# A nanobody against a calmodulin-like protein of Rhopilema esculentum

The surface covered by this nanobody was largely helical, with hydrophobic side chains lying among acidic ones and polar loops in between. It belonged to calmodulin-A-like isoform X1 from Rhopilema esculentum. All structures and outcomes were computed, not measured, with each effect judged by comparing predicted interfaces.

Target sequence: MLDATRREKLSEEQLREFHDAFCAFDRRQAGYILNTDIKQVMRSLGFNPTEQEVDNMCMKVDNDGNGQVDFNEFIDLMLELENPELDQQSYLDTFRAFDNTGKGYIQASLIREILLDVMGQREKDKQHIIRVFQLDKDRKVNFEEFKLMIAST

Starting nanobody: QVQLQESGGGLVQPGGSLRLSCAASGSIWIPVLMGWYRQAPGKQREQVATITRRGRTNYADSVKGRFTISRDNAKNTVYLQMNSLKPEDTAVYYCNALSLRPGRGPSSSWGQGTQVTVSS

Predicted complex (target, then binder):
């Protein structure tokens, strides 16, 4: 059963989507899914985690080490993925980290690489950002464009 | 929040070598960018080298050809091999890790720093 604190952090549609994904792997209705299922559950929700990311997920939510993740623990994992607060101060720090020449821009090729890492199997959303921000071209992306693009992910 | 643990600093003679390590933990996300920055007394922190999750590297001009950044995503660890060290490389070296999470803006974490001293 999902507790009220966790329920308050989710929209109705998010809760339904996460519950449907969880139940698809909890076929026996045991109230848990296996650590070995996490990768496929994440992929069904549009993510493409690496094996190390899956291992980190399991370590973070499986406190007793029994290889089982209940729905509350699953929601904790998904909330880490879905945290709604944007850190406005870190946009500039992030841009500067990628703008290693200090000339006020990032090459589109680097941005496309980042999108592959961040958005995984969310191809529709990724292609939309690439199209809107013209990242399929060899261009330079300034800070304001970078902010809007990251906020769109 | 990503937690960063640096190691490998120390005192070395000019021309010597050191290898810095930085292990990241405490988050499910592998950072999209990790890097090394340094700060000498009285100077601003400067970017030394960065590496993306896929291995794309960048180096400050002052260290090109002498320093090599590398990354082991399975261990969530980044390394800086520093060769042909000069007194000008003396600084506190900081590890930085940057994560981008869908729908949740950027997150940046810094290590505590490790001292590198190059002197005769």
């Amino acid at each position: 059963m999902l507790d009220a604190t966790r329920r308050e952090k989710l929209s109705e549609e998010q809760l339904r989507e996460f519950h449907d994904a969880f139940c698809a792997f909890d076929r026996r209705q045991a109230g848990y899914i296996l650590n070995t299922d996490i990768k496929q559950v994440m992929r069904s929700l549009g993510f493409n985690p690496t094996e190390q990311e899956v291992d980190n997920m399991c370590m973070k939510v499986d406190n007793d080490g029994n290889g089982q993740v209940d729905f509350n623990e699953f929601i904790d994992l998904m909330l880490e993925l879905e945290n709604p607060e944007l850190d406005q101060q870190s946009y500039l720090d992030t841009f500067r980290a990628f703008d290693n020449t200090g000339k006020g821009y990032i090459q589109a090729s680097l941005i496309r690489e980042i999108l592959l890492d961040v958005m995984g199997q969310r191809e529709k959303d990724k292609q939309h950002i690439i199209r809107v921000f013209q990242l399929d071209k060899d261009r330079k992306v300034n800070f304001e464009e970078f902010k809007l693009m990251i906020a769109s992910t | 929040q990503v937690q960063l643990q640096e190691s490998g600093g120390g005192l070395v003679q000019p021309g010597g070598s050191l290898r810095l390590s930085c292990a990241a933990s405490g988050s499910i996300w592998i950072p999209v960018l990790m890097g090394w920055y340094r700060q000498a007394p009285g100077k601003q922190r400067e970017q030394v080298a960065t590496i993306t999750r896929r291995g794309r590297t960048n180096y400050a001009d002052s260290v090109k050809g002498r320093f090599t950044i590398s990354r082991d995503n399975a261990k969530n660890t980044v390394y800086l091999q520093m060769n042909s060290l000069k007194p000008e490389d003396t600084a506190v070296y900081y590890c930085n890790a940057l994560s981008l999470r869908p729908g949740r803006g950027p997150s940046s974490s810094w290590g505590q720093g490790t001292q590198v001293t190059v002197s005769s």

Numbering runs sequentially along each chain and follows no antibody scheme. At the start, the binder's CDR1 touched the target around Met57 and Phe98, CDR2 offered arginines to Glu113 and Asp117, and CDR3 lay against Tyr91, Thr94 and Val118. Every swap was made in the binder, on the current lead, and judged against that lead.

## 1. p.Ile28Phe

This CDR1 swap left predicted affinity about level. Isoleucine had rested against target Met57, Lys60, Glu80 and Leu81. Phenylalanine gave up Lys60, reached Asn56 and Leu77, and formed a backbone hydrogen bond to Asn56, while binder Trp29 settled on target Glu53 and Met57. The added contacts brought no clear advantage, and Ile28 stayed.

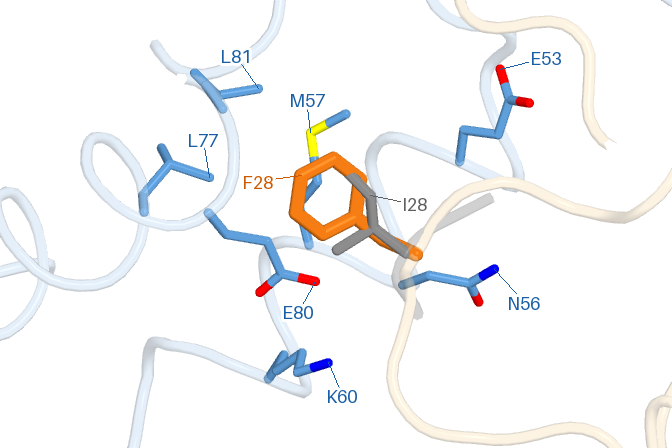
The p.Ile28Phe swap, old side chain gray and new one orange, with target residues including Asn56, Met57 and Leu81 in blue. Throughout, dashed lines are the polar contacts of just the one model drawn; the text counts only contacts that most of the models share.

## 2. p.Arg56Tyr

Tyrosine at this CDR2 position underperformed in silico. Arginine had hydrogen-bonded to target Ser109, leaned on Leu110 and formed a salt bridge with Glu113. The variant could not be placed reliably, but losing a positive charge beside a glutamate was a plausible cause. Arg56 was retained.

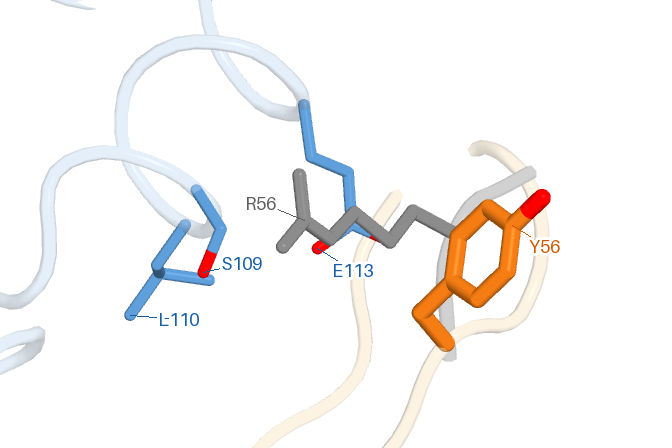
The p.Arg56Tyr swap beside target Ser109, Leu110 and Glu113.

## 3. p.Asn58Trp + p.Gly103Arg

Predicted affinity increased with this pair. In CDR2, tryptophan kept the contact with target Asn100 but lost asparagine's hydrogen bond to it. In CDR3, glycine had only grazed the target, whereas arginine hydrogen-bonded to the backbone of Leu45. Binder Ile28 and Trp29 also gained contacts, while Arg54 left target Leu116. Neither swap could be credited alone, and both entered the current lead.

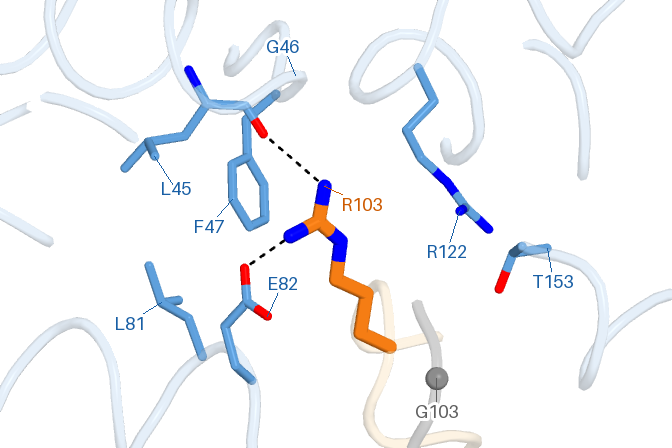
The p.Gly103Arg swap with target residues including Leu45, Phe47 and Glu82.

## 4. p.Arg103Ser + p.Arg104Thr

Replacing both CDR3 arginines was expected to hurt badly. They had hydrogen-bonded to the target backbone at Leu45 and Asn83, respectively, and Arg104 had also lain against Glu82. No dependable binding geometry emerged for the variant. Short, neutral side chains probably lacked the reach and charge for this acidic region, although the separate effects were unresolved. Both arginines stayed.

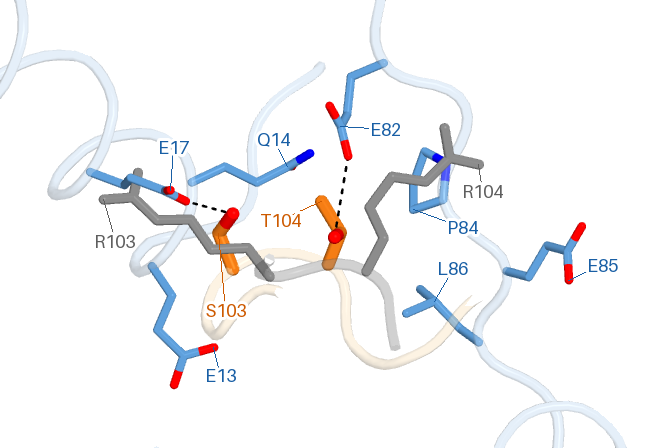
The p.Arg103Ser + p.Arg104Thr swaps with target residues including Glu17, Glu82 and Glu85.

## 5. p.Ser107Phe

An aromatic ring here made no appreciable difference in silico. Neither serine nor phenylalanine held a steady target contact from this CDR3 position. Elsewhere, binder Arg54 regained target Leu116 and binder Arg56 lost its packing against Glu113. The swap was dropped.

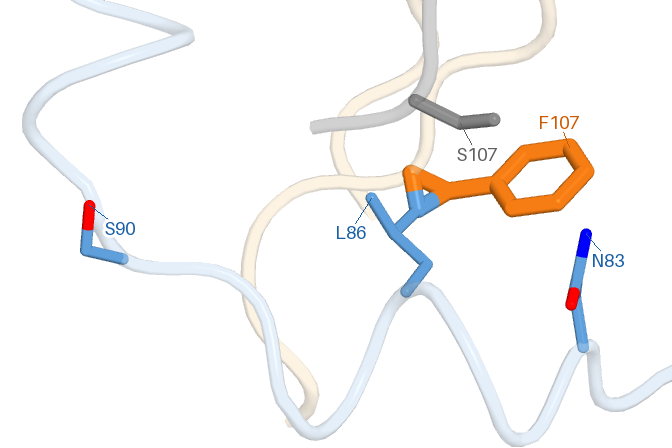
The p.Ser107Phe swap with target Asn83, Leu86 and Ser90.

## 6. p.Arg103Tyr

With tyrosine in this CDR3 position, predicted affinity decreased. Arginine had bonded to the backbone of target Leu45, while the variant's placement was uncertain. A rigid, neutral ring seemed a poor substitute for a flexible, charged donor, in keeping with steps 3 and 4. The current lead kept Arg103.

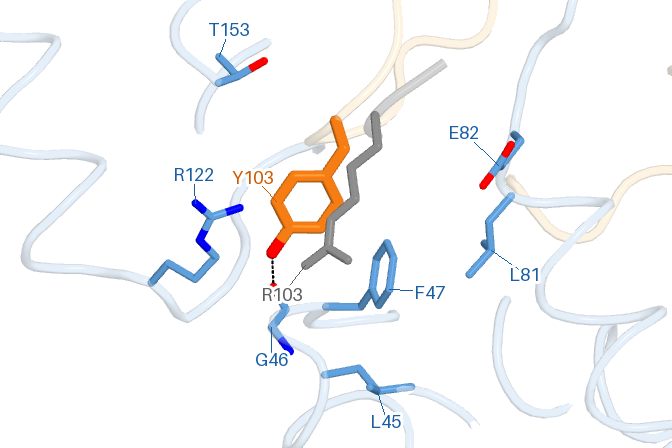
The p.Arg103Tyr swap with target residues including Leu45, Gly46 and Glu82.

## 7. p.Leu98Val

The valine variant outperformed the current lead in silico and replaced it. At the base of CDR3, leucine had touched target Thr94 and Ala97, whereas valine touched only Thr94. The contacts did not explain the gain, though a smaller, beta-branched residue may have seated the loop more comfortably.

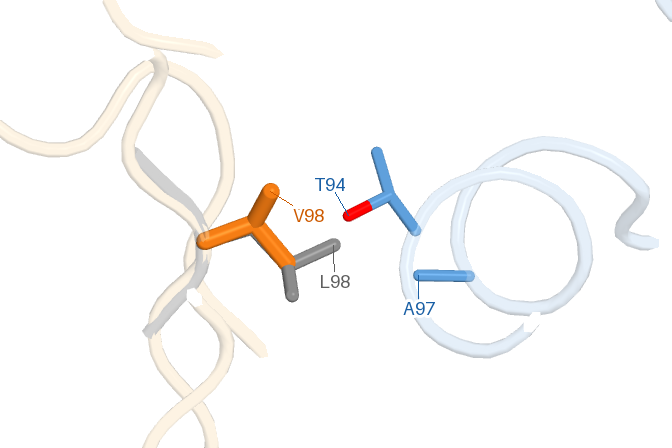
The p.Leu98Val swap by target Thr94 and Ala97, with the old binder laid onto the new pose.

## 8. p.Arg53Ser

This CDR2 swap was expected neither to help nor to hurt. Arginine's packing against target Asp117 gave way to a hydrogen bond from serine, perhaps an even exchange. Binder Val32 gained contact with target Phe98, and binder Arg103 lost a salt bridge to Glu17. Arg53 remained.

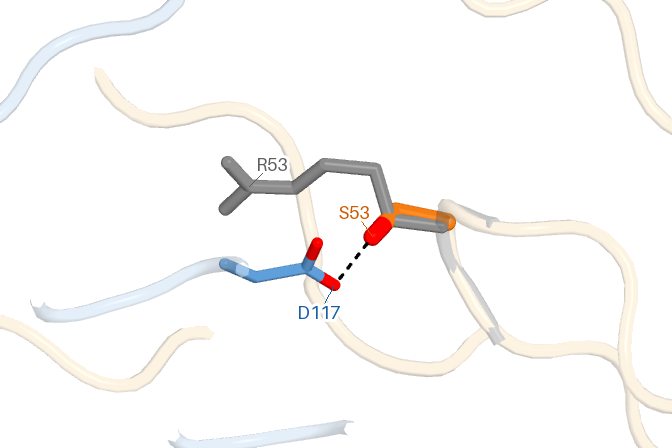
The p.Arg53Ser swap by target Asp117, with the old binder laid onto the new pose.

## 9. p.Leu33Glu + p.Ser108Asp

Predicted affinity decreased sharply with these two swaps. Leu33 in CDR1 had covered target Ala97 and Phe98, and Ser108 in CDR3 had just brushed Asp93. The variant had no trustworthy pose. Burying one carboxylate against a phenyl ring, or bringing the other near an aspartate, could each have been costly. Both swaps were discarded.

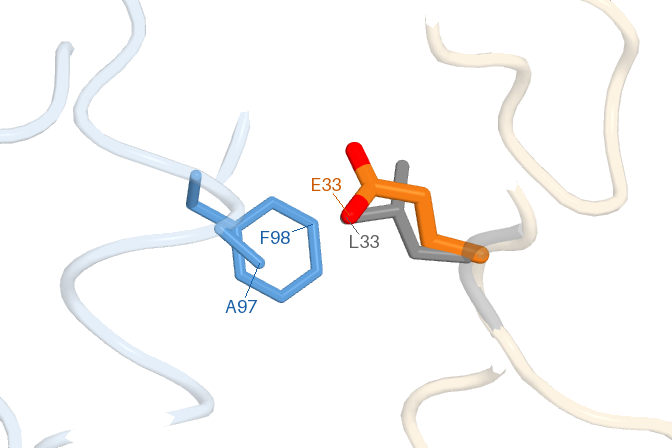
The p.Leu33Glu swap by target Ala97 and Phe98, with the variant laid onto the earlier design's pose.

## 10. p.Ser107Leu

Leucine performed much like serine in silico. As in step 5, position 107 made no lasting contact with the target. Binder Arg104 gained hydrogen bonds to the backbone of target Glu82 and Asn83 without evident benefit, and Ser107 was kept.

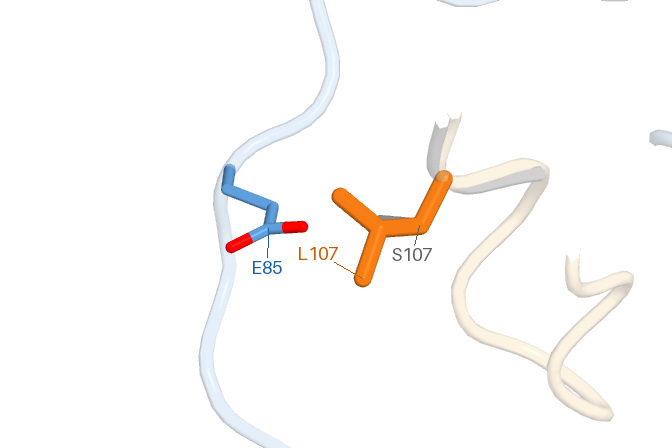
The p.Ser107Leu swap with target Glu85, the old binder laid onto the new pose.

## 11. p.Thr50Arg

Arginine at this CDR2 site was expected to hurt. Threonine had scarcely reached target Ala97 and Asn100, whereas arginine hydrogen-bonded to Asn100 and the Ala97 backbone. However, the binder's framework Gln47 lost its own bond to that backbone. Arginine may have displaced a well-placed partner while paying to bury its charge. Thr50 stayed.

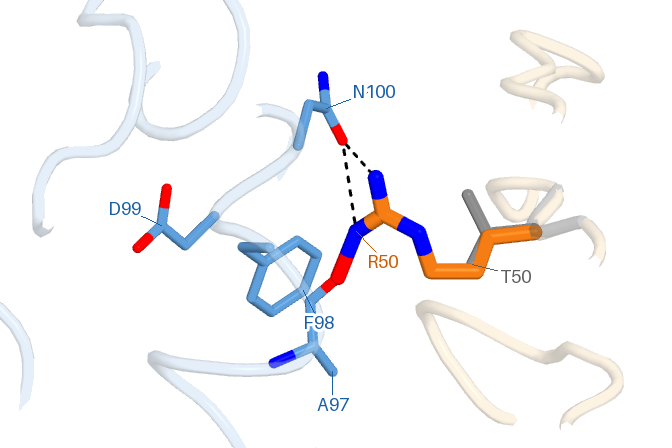
The p.Thr50Arg swap by target Ala97 through Asn100, with the old binder laid onto the new pose.

## 12. p.Leu33Gln

Glutamine in this CDR1 position increased predicted affinity. Leucine had simply packed against target Ala97 and Phe98; glutamine preserved the Phe98 contact and hydrogen-bonded to the Ala97 backbone. Binder Arg56 also gained packing against target Ser109. A neutral amide can donate to a backbone carbonyl, which a carboxylate like that of step 9 cannot, and this may explain the fit. Gln33 was carried forward.

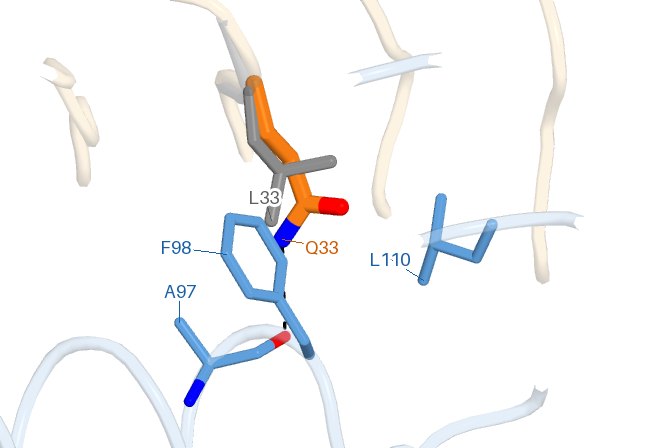
The p.Leu33Gln swap by target Ala97, Phe98 and Leu110, with the old binder laid onto the new pose.

## 13. p.Pro106Thr

This CDR3 swap was expected to help, and it joined the current lead. Threonine retained proline's packing against target Tyr91 and Thr94, adding a hydrogen bond to Thr94 and a backbone-to-backbone bond with Glu85. Proline has neither a hydroxyl nor a backbone NH, so the new bonding capacity probably mattered. Other contacts shifted too: binder Arg53 moved its packing from target Asp117 to Thr50, and binder Pro102 took over target Val118 from Leu100.

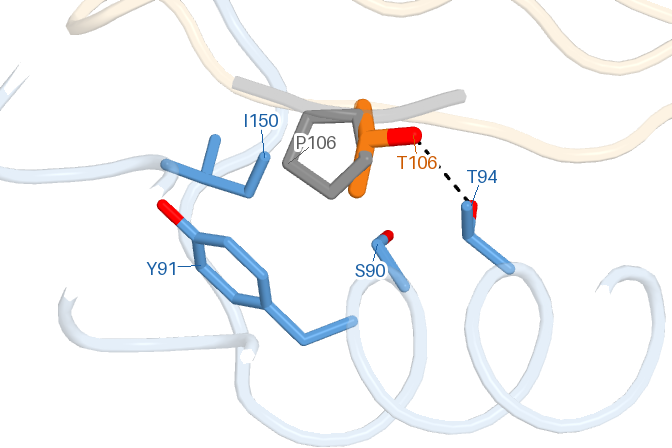
The p.Pro106Thr swap with target Ser90, Tyr91, Thr94 and Ile150.

## 14. p.Arg53Ser

On this lead, the serine variant underperformed in silico. Arg53 now formed salt bridges with target Glu53 and Asp117, and serine found no steady partner. The same swap had been neutral in step 8, when arginine merely rested against Asp117, which suggested that its value depended on the surrounding interface. Arg53 was kept.

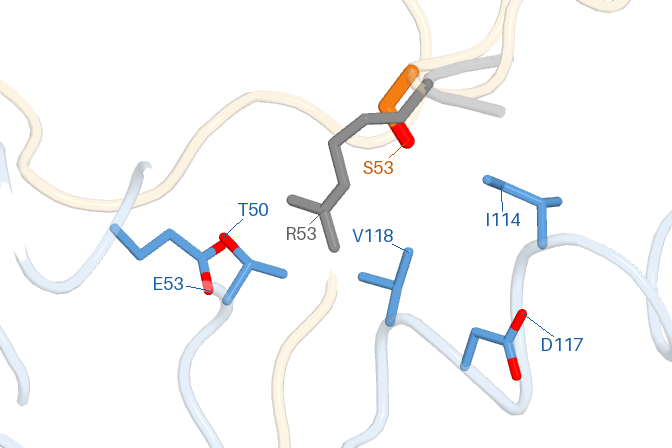
The p.Arg53Ser swap with target residues including Thr50, Glu53 and Asp117.

## 15. p.Gln33Leu + p.Arg101Lys

Together these swaps decreased predicted affinity. Leucine forfeited the hydrogen bond to target Ala97, while in CDR3 lysine exchanged arginine's contact with target Phe47 for a bond to the Asn83 backbone. Binder Arg53 also lost its salt bridge to Asp117. Step 12 pointed to the reversion as a likely contributor, but lysine's share was unknown. Neither swap was adopted.

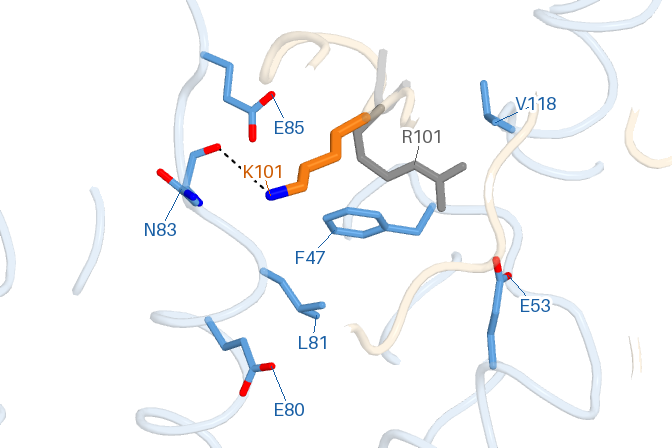
The p.Arg101Lys swap with target residues including Phe47, Asn83 and Glu85.

## What the predictions favored

The best design carried p.Leu33Gln + p.Asn58Trp + p.Leu98Val + p.Gly103Arg + p.Pro106Thr. It far outperformed the starting nanobody in silico, and its interface was predicted with moderate confidence.

Final nanobody: QVQLQESGGGLVQPGGSLRLSCAASGSIWIPVQMGWYRQAPGKQREQVATITRRGRTWYADSVKGRFTISRDNAKNTVYLQMNSLKPEDTAVYYCNAVSLRPRRGTSSSWGQGTQVTVSS

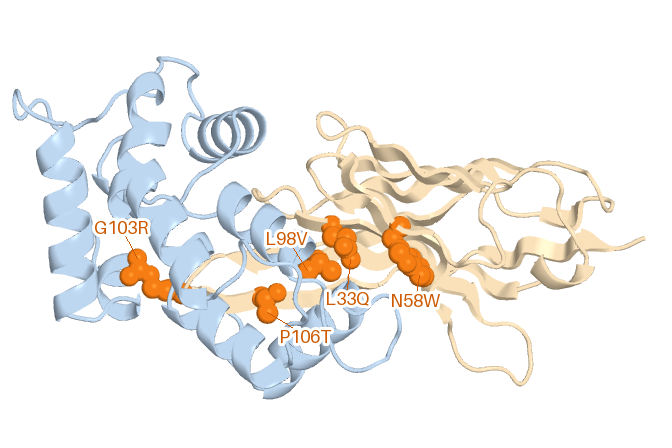
The final complex, target pale blue and binder pale orange, with side chains that differ from the start as orange spheres.

The predictions favored binder arginines facing the target's acids: Arg53 at Glu53 and Asp117, Arg54 at Asp117, Arg56 at Glu113, and Arg104 at Glu82. Arginine was also preferred at 103, although its partners varied. In the final model it lay by target Ile150 and Thr153, and Arg104 held the bond to Leu45.

Along the target helix from Tyr91 to Phe98, the preferred binder residues were a compact valine at 98 and neutral side chains that both packed and hydrogen-bonded, glutamine at 33 and threonine at 106. Binder Ile28 and Trp29 supplied hydrophobic cover around target Met57, and Trp58, never tested alone, rested on Asn100.

Extra bulk at binder positions 28 and 107 earned nothing. The predictions argued against removing engaged arginines, introducing acids at 33 and 108 together, and placing arginine at 50, where it appeared to compete with an existing hydrogen bond.